Reading a nanobody's interface with a thioredoxin-like protein

The surface this nanobody covers is made mostly of loops, bordered by a stretch of helix and parts of strands, and it mixes charged side chains with nonpolar ones. It belongs to a thioredoxin-like fold domain-containing protein from unclassified Gammaproteobacteria. Every structure here is computed, and every verdict on binding comes from calculation, not experiment.

Target sequence: MHIRFVKKIKADGNPCRKCIEVEQRLKDAGLLSRIDQIVIADETDLQSEGMRLAREYKVETAPFFIVENDAGETMVYTIFLKFLKEVLQPELTQKHHVSS

Starting nanobody: QVQLVESGGGLVQAGGSLRLSCAASGRTVSDFPMGWFRQAPGKEREFVAAISSFGGSTYYADSVKGRFTISRDNAKNTVYLQMNSLKPEDTAVYYCAAASGRRIRVYDPESYSYWGQGTQVTVSS

A model of the two together, with the target as the first chain:
């Protein structure tokens, strides 16, 4: 499994607000190390790898995740909670216990 | 090759509204940053608004903030400029443009490789 986290840099040079929030949520959950590659969609450079990927997969929101399994199948996640539940923490979707 | 055709210009009284359209052909409007520029007689072309190719971020000149709204409809391959609370100072030829390449500055007309022919907006007092 190979996971790419695509973040946007806006044309004014600032990171997108949702990209900051999602990255912070990954850090707070100790899950940032599960990301194999951070890819930049730089709006000042249409040839940047993240801009190419956004066009290729027809993604209109940032951030997004590209997940490739060992069979070469690719899934694209534009919703963080769905990515978290389906890719990073599938066991937590079953709610085994609620104690602290 | 991208071709851009503006429409929706005309004569309007101060305080009125107009909606400009920019229909694209040859390429999808979501593949490029798209911008609106304007040029009044005897002045240089100035930036009005831009919308990113990705994520829908918008950028405005200070002179139009709060009055103008840029938007994109990917299904119609069209970019819009909604102009509200129009002033005589908004009188100009309005151009739609698409950026391409690298080191793009959305405020800078030199970043834009494709231009429409323009549509006249005249705001009477």

Residues are numbered sequentially along each chain, not by an antibody scheme. Substitutions are always in the binder, whose three variable loops are CDR1, CDR2 and CDR3. Each variant is made from the running best, initially the starting nanobody, and replaces it only by improving on it.

1. What happens with alanine in place of Ile104, a CDR3 residue that packs against target Thr44 and Leu46 and shares a backbone hydrogen bond with that threonine? The modelled interface deteriorates. The variant has no reliable placement on the target, perhaps because a lone methyl group leaves too much of this loop uncovered.

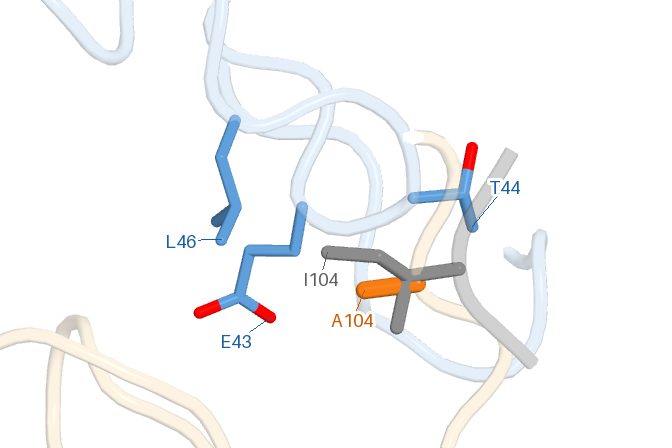
Alanine replacing Ile104 near target Glu43, Thr44 and Leu46, with the old side chain gray, the new one orange and target residues blue. In every panel, a dashed line is a polar contact in that particular model; only those that persist from model to model count as bonds in the text.

2. What about tyrosine in place of the same Ile104, over target Thr44 and Leu46? The modelled interface improves greatly, and this variant becomes the running best. Tyr104 keeps the old contacts and also reaches target Ala11 and Glu43, so its broad ring probably helps by bridging two target loops. Binder Ser57 and Tyr59 now lean on target Lys10, and binder Ser52 shifts its hydrogen bond from target Glu43 to Lys8, while binder Gly101 and Arg103 give up backbone bonds.

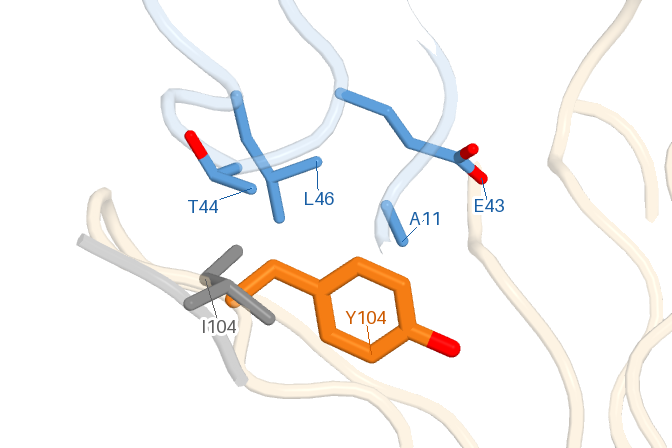
Tyrosine replacing Ile104, with target Ala11, Glu43, Thr44 and Leu46.

3. Arg102 in CDR3 lies against target Asp45 and Gln47, with a salt bridge to the aspartate and a backbone bond to target Leu46. How does valine fare in its place? The modelled interface deteriorates. Val102 only grazes target Leu46, and binder Gly101 loses its backbone bond to target Gln47. A short, uncharged side chain apparently cannot replace arginine's reach and its pairing with an acid.

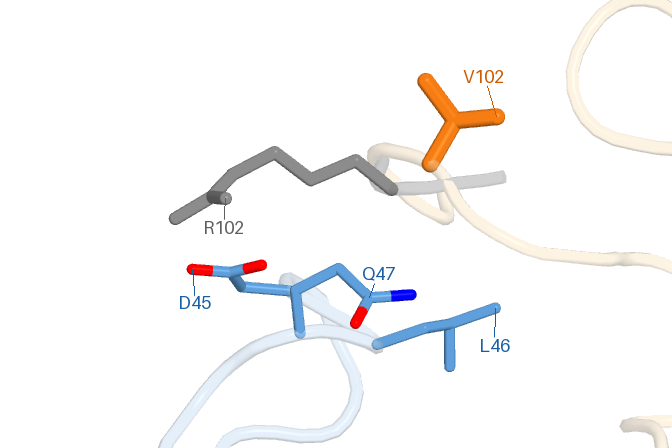
Valine replacing Arg102, with target Asp45, Leu46 and Gln47.

4. What follows from aspartate in place of Tyr104 and leucine in place of Tyr107, both in CDR3? The first tyrosine spans target Ala11, Glu43, Thr44 and Leu46, while the second merely brushes target Asp12. The modelled interface deteriorates sharply, and no dependable binding geometry emerges. Trading a ring for a negative charge beside target Glu43 is a plausible cause, though the leucine may contribute.

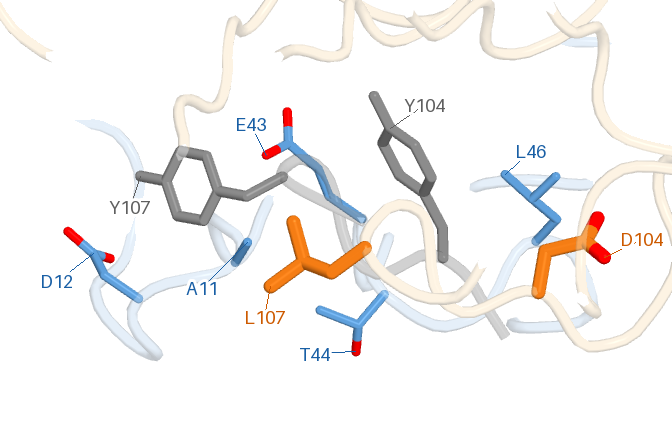
Aspartate replacing Tyr104 and leucine replacing Tyr107, with target Ala11, Asp12, Glu43, Thr44 and Leu46.

5. Ser100 in CDR3 has only a glancing contact with target Leu46, which Tyr104 covers along with target Ala11, Glu43 and Thr44. What do alanine in place of Ser100 and serine in place of Tyr104 do? Again the modelled interface deteriorates greatly, leaving the binder's position uncertain. The missing ring is the likelier explanation, since serine offers a hydroxyl but almost no packing surface.

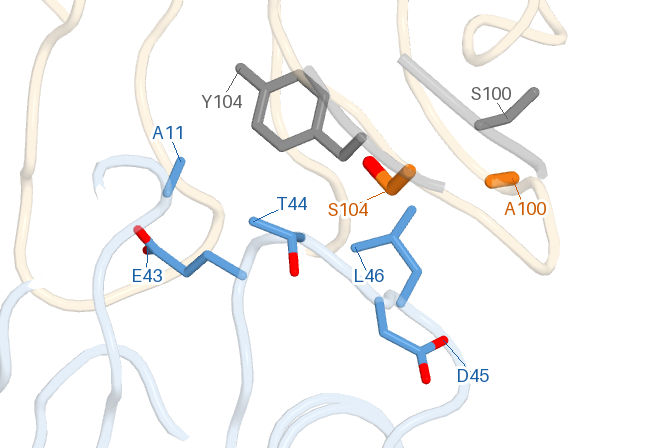
Serine replacing Tyr104 and alanine replacing Ser100, with target Ala11, Glu43, Thr44, Asp45 and Leu46.

6. How does the binder respond to phenylalanine in place of Tyr104, between target Ala11 and the Glu43 loop, plus methionine in place of Val106, a CDR3 residue resting on that alanine? The modelled interface is essentially unchanged, so neither substitution is kept. Phe104 makes all the tyrosine's contacts, suggesting that the ring matters more than its hydroxyl. Met106 extends to target Asp12, and binder Ser52 regains its bond to target Glu43.

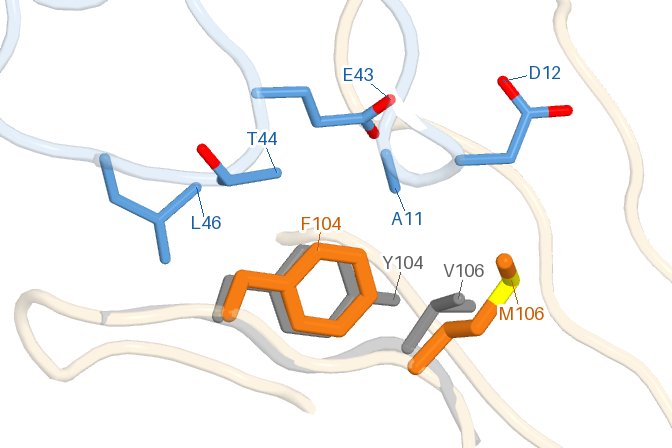
Phenylalanine replacing Tyr104 and methionine replacing Val106, with target Ala11, Asp12, Glu43, Thr44 and Leu46.

7. In CDR2, Phe54 nestles among target Lys8, Ala41, Met51, Ala54, Val59 through Ala62, and Phe64, while Ser57 hydrogen-bonds to target Lys8 and touches Lys10. What comes of leucine in place of Phe54 with lysine in place of Ser57? The modelled interface deteriorates severely, with no convincing arrangement of the two proteins. Leucine may underfill the largely nonpolar pocket, and the new lysine may be repelled by the target's lysines. This pairing cannot separate the two effects.

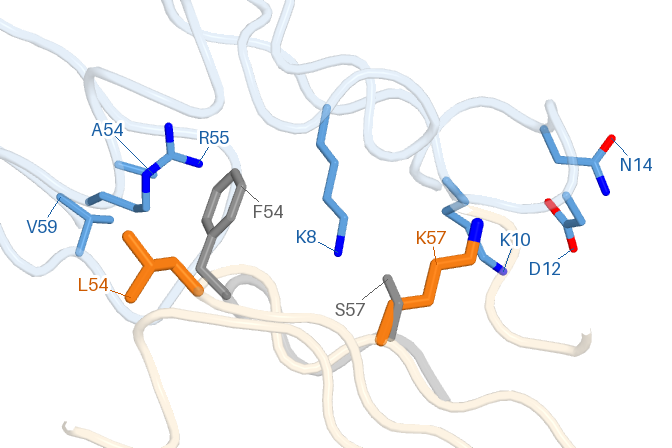
Leucine replacing Phe54 and lysine replacing Ser57, laid onto the earlier pose, with target Lys8, Lys10, Ala54 and Val59.

8. What is the effect of tryptophan in place of Ser57, beside target Lys8 and Lys10, together with methionine in place of Val106, on target Ala11? The modelled interface improves, and both substitutions enter the running best. Trp57 packs against both lysines and target Cys16 and Ala62, while Met106 adds target Asp12. Binder Pro33, Ser52 and Ser53 gain contacts with target Glu43, although a few others lapse, including that of binder Phe54 with target Ala41. Aromatic faces suit the long hydrocarbon stems of lysines, which may explain the gain, but the tryptophan is not tested alone.

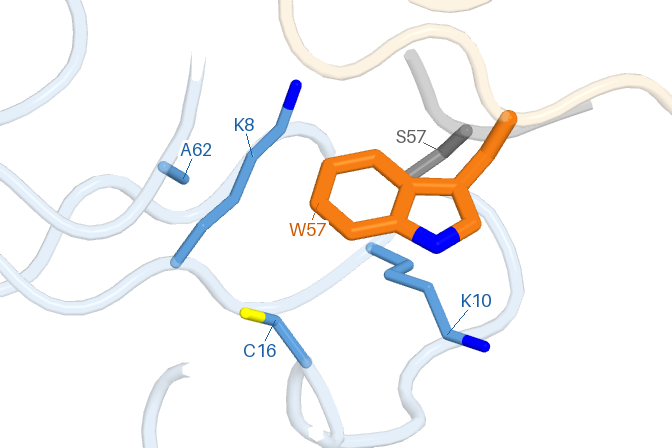
Tryptophan replacing Ser57, with target Lys8, Lys10, Cys16 and Ala62.

9. Neither Val29 in CDR1 nor Ser113 in CDR3 touches the target consistently. What happens with isoleucine in place of Val29 and glycine in place of Ser113? The modelled interface improves, making this the running best. The new residues also lack steady contacts, though binder Asp31 now packs against target Arg55. A subtle change in loop shape is possible, but the contacts do not settle the cause.

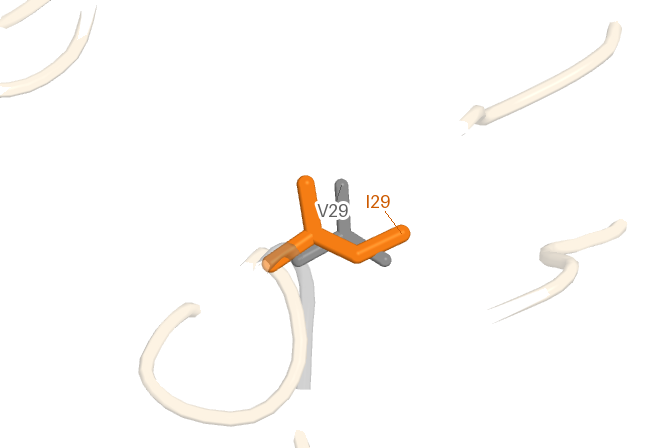
Isoleucine replacing Val29, with no target residue close enough to be drawn.

10. In CDR2, Ser52 hydrogen-bonds to target Glu43, and Trp57 covers target Lys8, Lys10, Cys16 and Ala62. How do glycine in place of Ser52 and serine in place of Trp57 compare? The modelled interface deteriorates. Gly52 scarcely meets the glutamate, and Ser57 just skims target Lys10. New contacts elsewhere, such as binder Phe32 on target Arg55, apparently fail to offset the loss of both a hydrogen bond and a large ring.

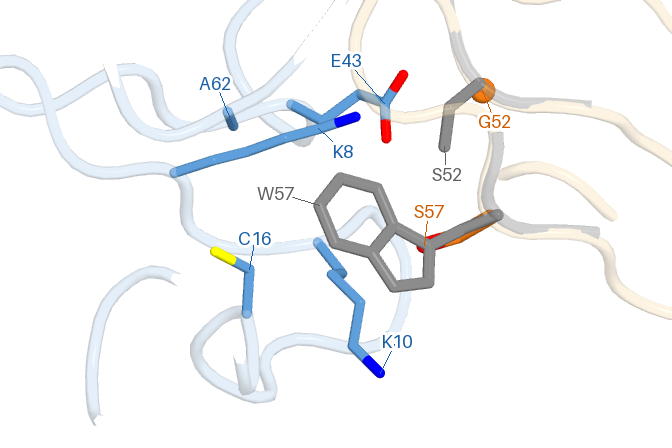
Serine replacing Trp57 and glycine replacing Ser52, with target Lys8, Lys10, Cys16, Glu43 and Ala62.

11. What about methionine in place of Ser53, a CDR2 residue bonded to target Glu43 through both backbone and side chain, with tyrosine in place of Trp57, over the target's lysine patch? The modelled interface holds about level, and the running best stands. Met53 keeps only the backbone bond but packs on the target helix at Met51, Ala54 and Arg55. Tyr57 retains target Lys8, Lys10 and Cys16 but misses Ala62. These gains and losses may roughly cancel.

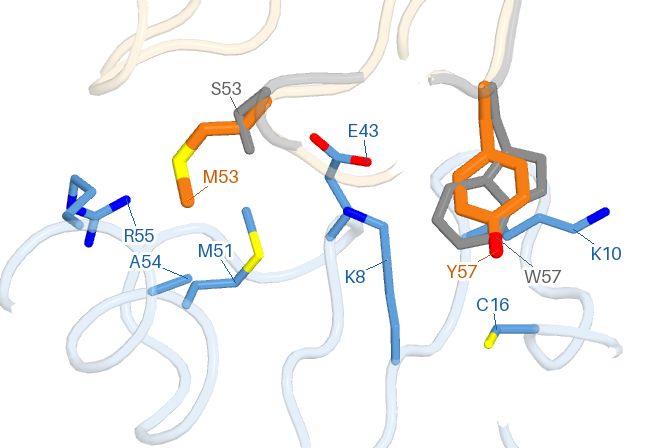
Tyrosine replacing Trp57 and methionine replacing Ser53, with target Lys8, Lys10, Cys16, Glu43, Met51, Ala54 and Arg55.

12. Arg103 in CDR3 makes only faint contact with target Thr44. What does phenylalanine do in its place? The modelled interface deteriorates greatly, and the binder finds no trustworthy position. So light a contact does not explain this. The arginine may help shape CDR3 or complement the nearby acidic target loop.

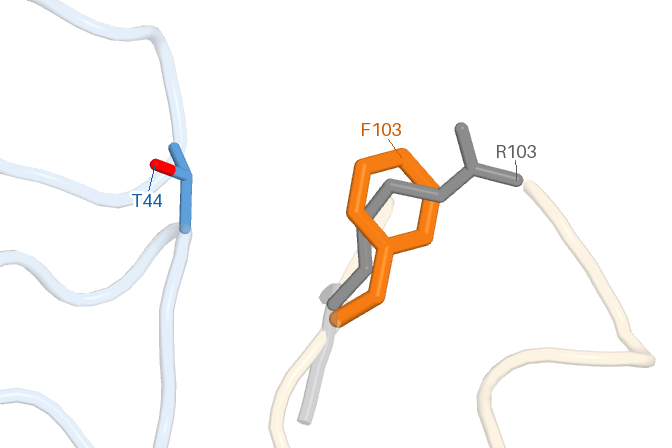
Phenylalanine replacing Arg103, laid onto the earlier pose, with target Thr44.

13. How does the running best fare with isoleucine back in place of Tyr104, which rests on target Ala11, Glu43, Thr44 and Leu46? The modelled interface deteriorates steeply, with no well-defined complex. This single substitution mirrors the second variant and suggests that the later gains do not make the ring dispensable.

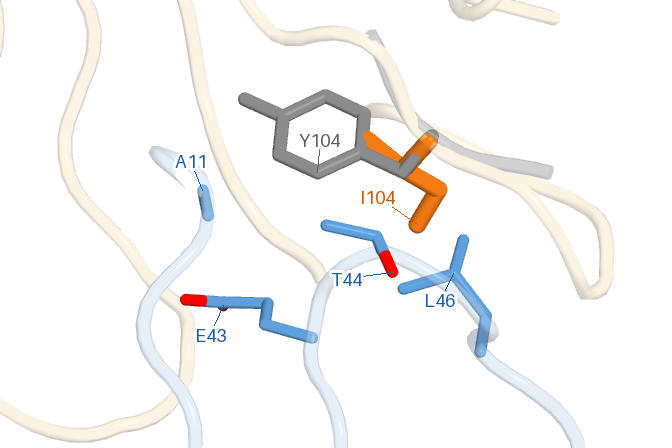
Isoleucine replacing Tyr104, laid onto the earlier pose, with target Ala11, Glu43, Thr44 and Leu46.

14. Ser52 bonds to target Glu43, and Arg103 lightly touches target Thr44. What results from asparagine in place of Ser52 and lysine in place of Arg103? The modelled interface deteriorates greatly, and the placement becomes unreliable. Asparagine may crowd a space suited to serine, or lysine may lack something arginine supplies besides charge. Either could be responsible.

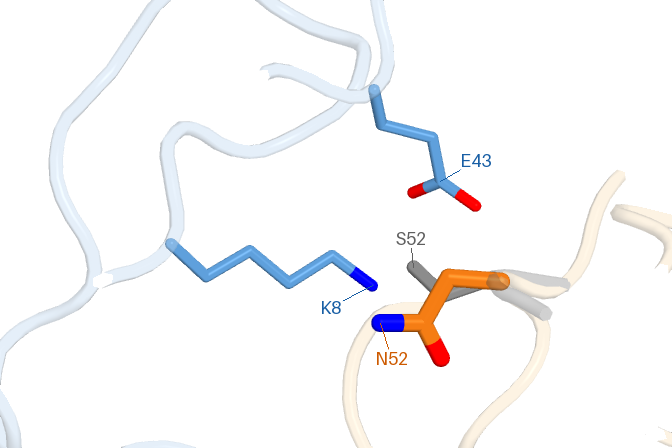
Asparagine replacing Ser52, laid onto the earlier pose, with target Lys8 and Glu43.

15. What if isoleucine in place of Tyr104 comes with valine in place of Met106, two residues that between them cover target Ala11, Asp12, Glu43, Thr44 and Leu46? The modelled interface deteriorates by a wide margin. Ile104 keeps only target Thr44 and Leu46, and Val106 only Ala11. The backbone bonds of CDR3 revert to their starting pattern, and binder Asp31 loses a salt bridge to target Lys58. Restoring valine does not rescue the isoleucine, again pointing to the absent ring.

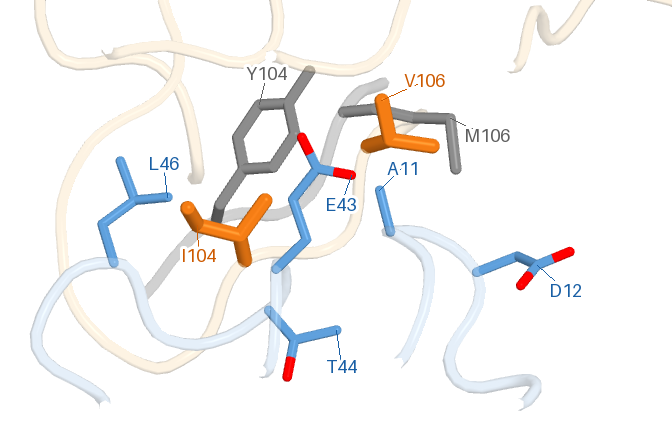
Isoleucine replacing Tyr104 and valine replacing Met106, with target Ala11, Asp12, Glu43, Thr44 and Leu46.

16. Phe54 sits in the pocket lined by target Met51, Ala54 and Phe64, and Tyr104 links target Ala11 to the Glu43 loop. How do leucine in place of Phe54 and tryptophan in place of Tyr104 fare? The modelled interface deteriorates heavily. Leu54 leaves the pocket, touching only target Lys58 and Glu60, and binder Asp31 loses target Arg55 and Lys58. Trp104 keeps most of the tyrosine's contacts, so the vacated pocket is the likelier cause, though unproven.

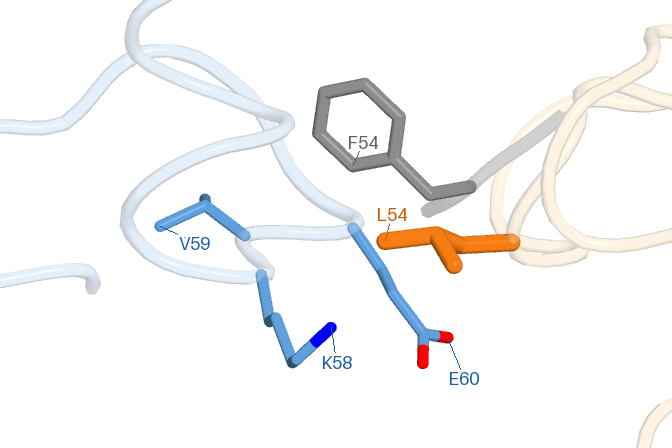
Leucine replacing Phe54, with the old binder laid onto the new pose beside target Lys58, Val59 and Glu60.

17. What happens with histidine in place of Tyr59, a CDR2 residue lying on target Ala11 and Asp12, and asparagine in place of Tyr104, which also covers that alanine? The modelled interface deteriorates greatly, yielding no credible docking position. Both replacements are smaller and more polar, so the target loop probably loses cover from both CDRs.

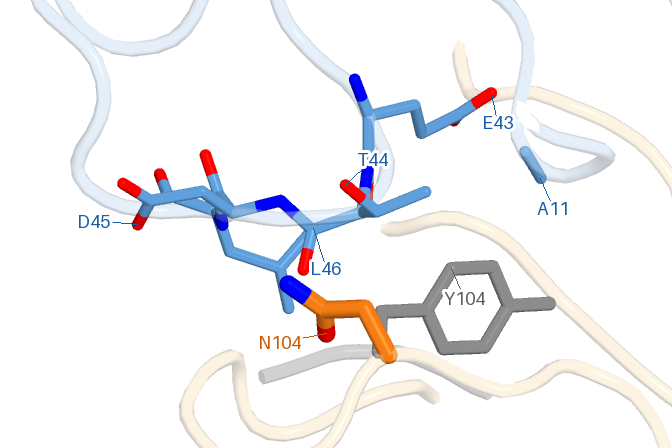
Asparagine replacing Tyr104, laid onto the earlier pose, with target Ala11, Glu43, Thr44, Asp45 and Leu46.

18. Ser30 in CDR1 grazes target Lys58, and Gly55 in CDR2 shares a backbone hydrogen bond with target Glu60. What do glycine in place of Ser30 and serine in place of Gly55 bring? The modelled interface deteriorates sharply, and the binding geometry is left in doubt. Gly55 may need a backbone conformation or close approach that a side chain hinders, although a looser CDR1 could also contribute.

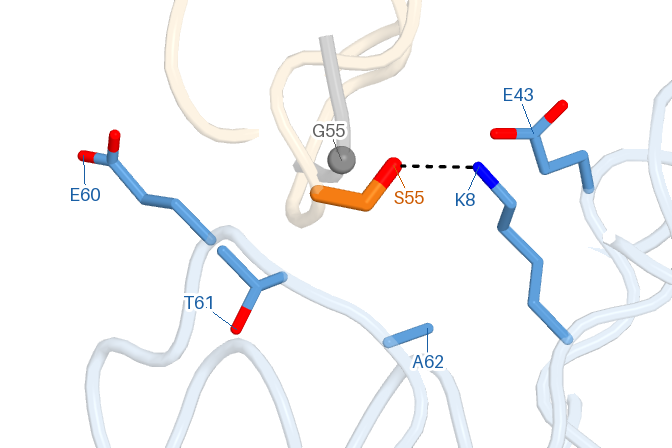
Serine replacing Gly55, with target Lys8, Glu43, Glu60, Thr61 and Ala62.

The best design overall is the ninth variant, carrying Ile29, Trp57, Tyr104, Met106 and Gly113. Its modelled interface is confidently placed and greatly improved over the start.

Final nanobody: QVQLVESGGGLVQAGGSLRLSCAASGRTISDFPMGWFRQAPGKEREFVAAISSFGGWTYYADSVKGRFTISRDNAKNTVYLQMNSLKPEDTAVYYCAAASGRRYRMYDPESYGYWGQGTQVTVSS

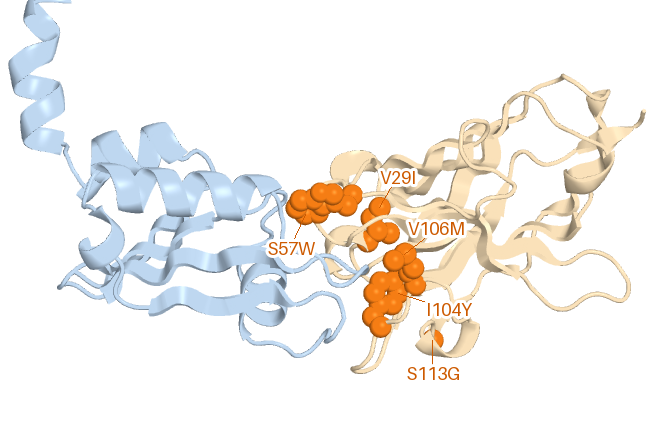
The final complex, with the target pale blue, the binder pale orange and side chains that differ from the start as orange spheres.

The predictions favor a binder that meets this target with aromatic rings at three positions. The clearest case is binder position 104, where tyrosine, or apparently phenylalanine, spans target Ala11, Glu43, Thr44 and Leu46. Binder Phe54 fills the pocket by target Met51, Ala54 and Phe64, and tryptophan or tyrosine at binder position 57 covers target Lys8, Lys10 and Cys16. The evidence for these last two comes from paired substitutions.

Around the rings, the predictions favor keeping binder Arg102 against target Asp45, Ser52 against target Glu43, Gly55 beside target Glu60, and Tyr59 and Met106 over target Ala11 and Asp12. They argue against small, polar or branched aliphatic residues at binder position 104 and, less certainly, leucine at 54 or lysine at 57. They also caution against replacing binder Arg103, despite how little of the target it touches.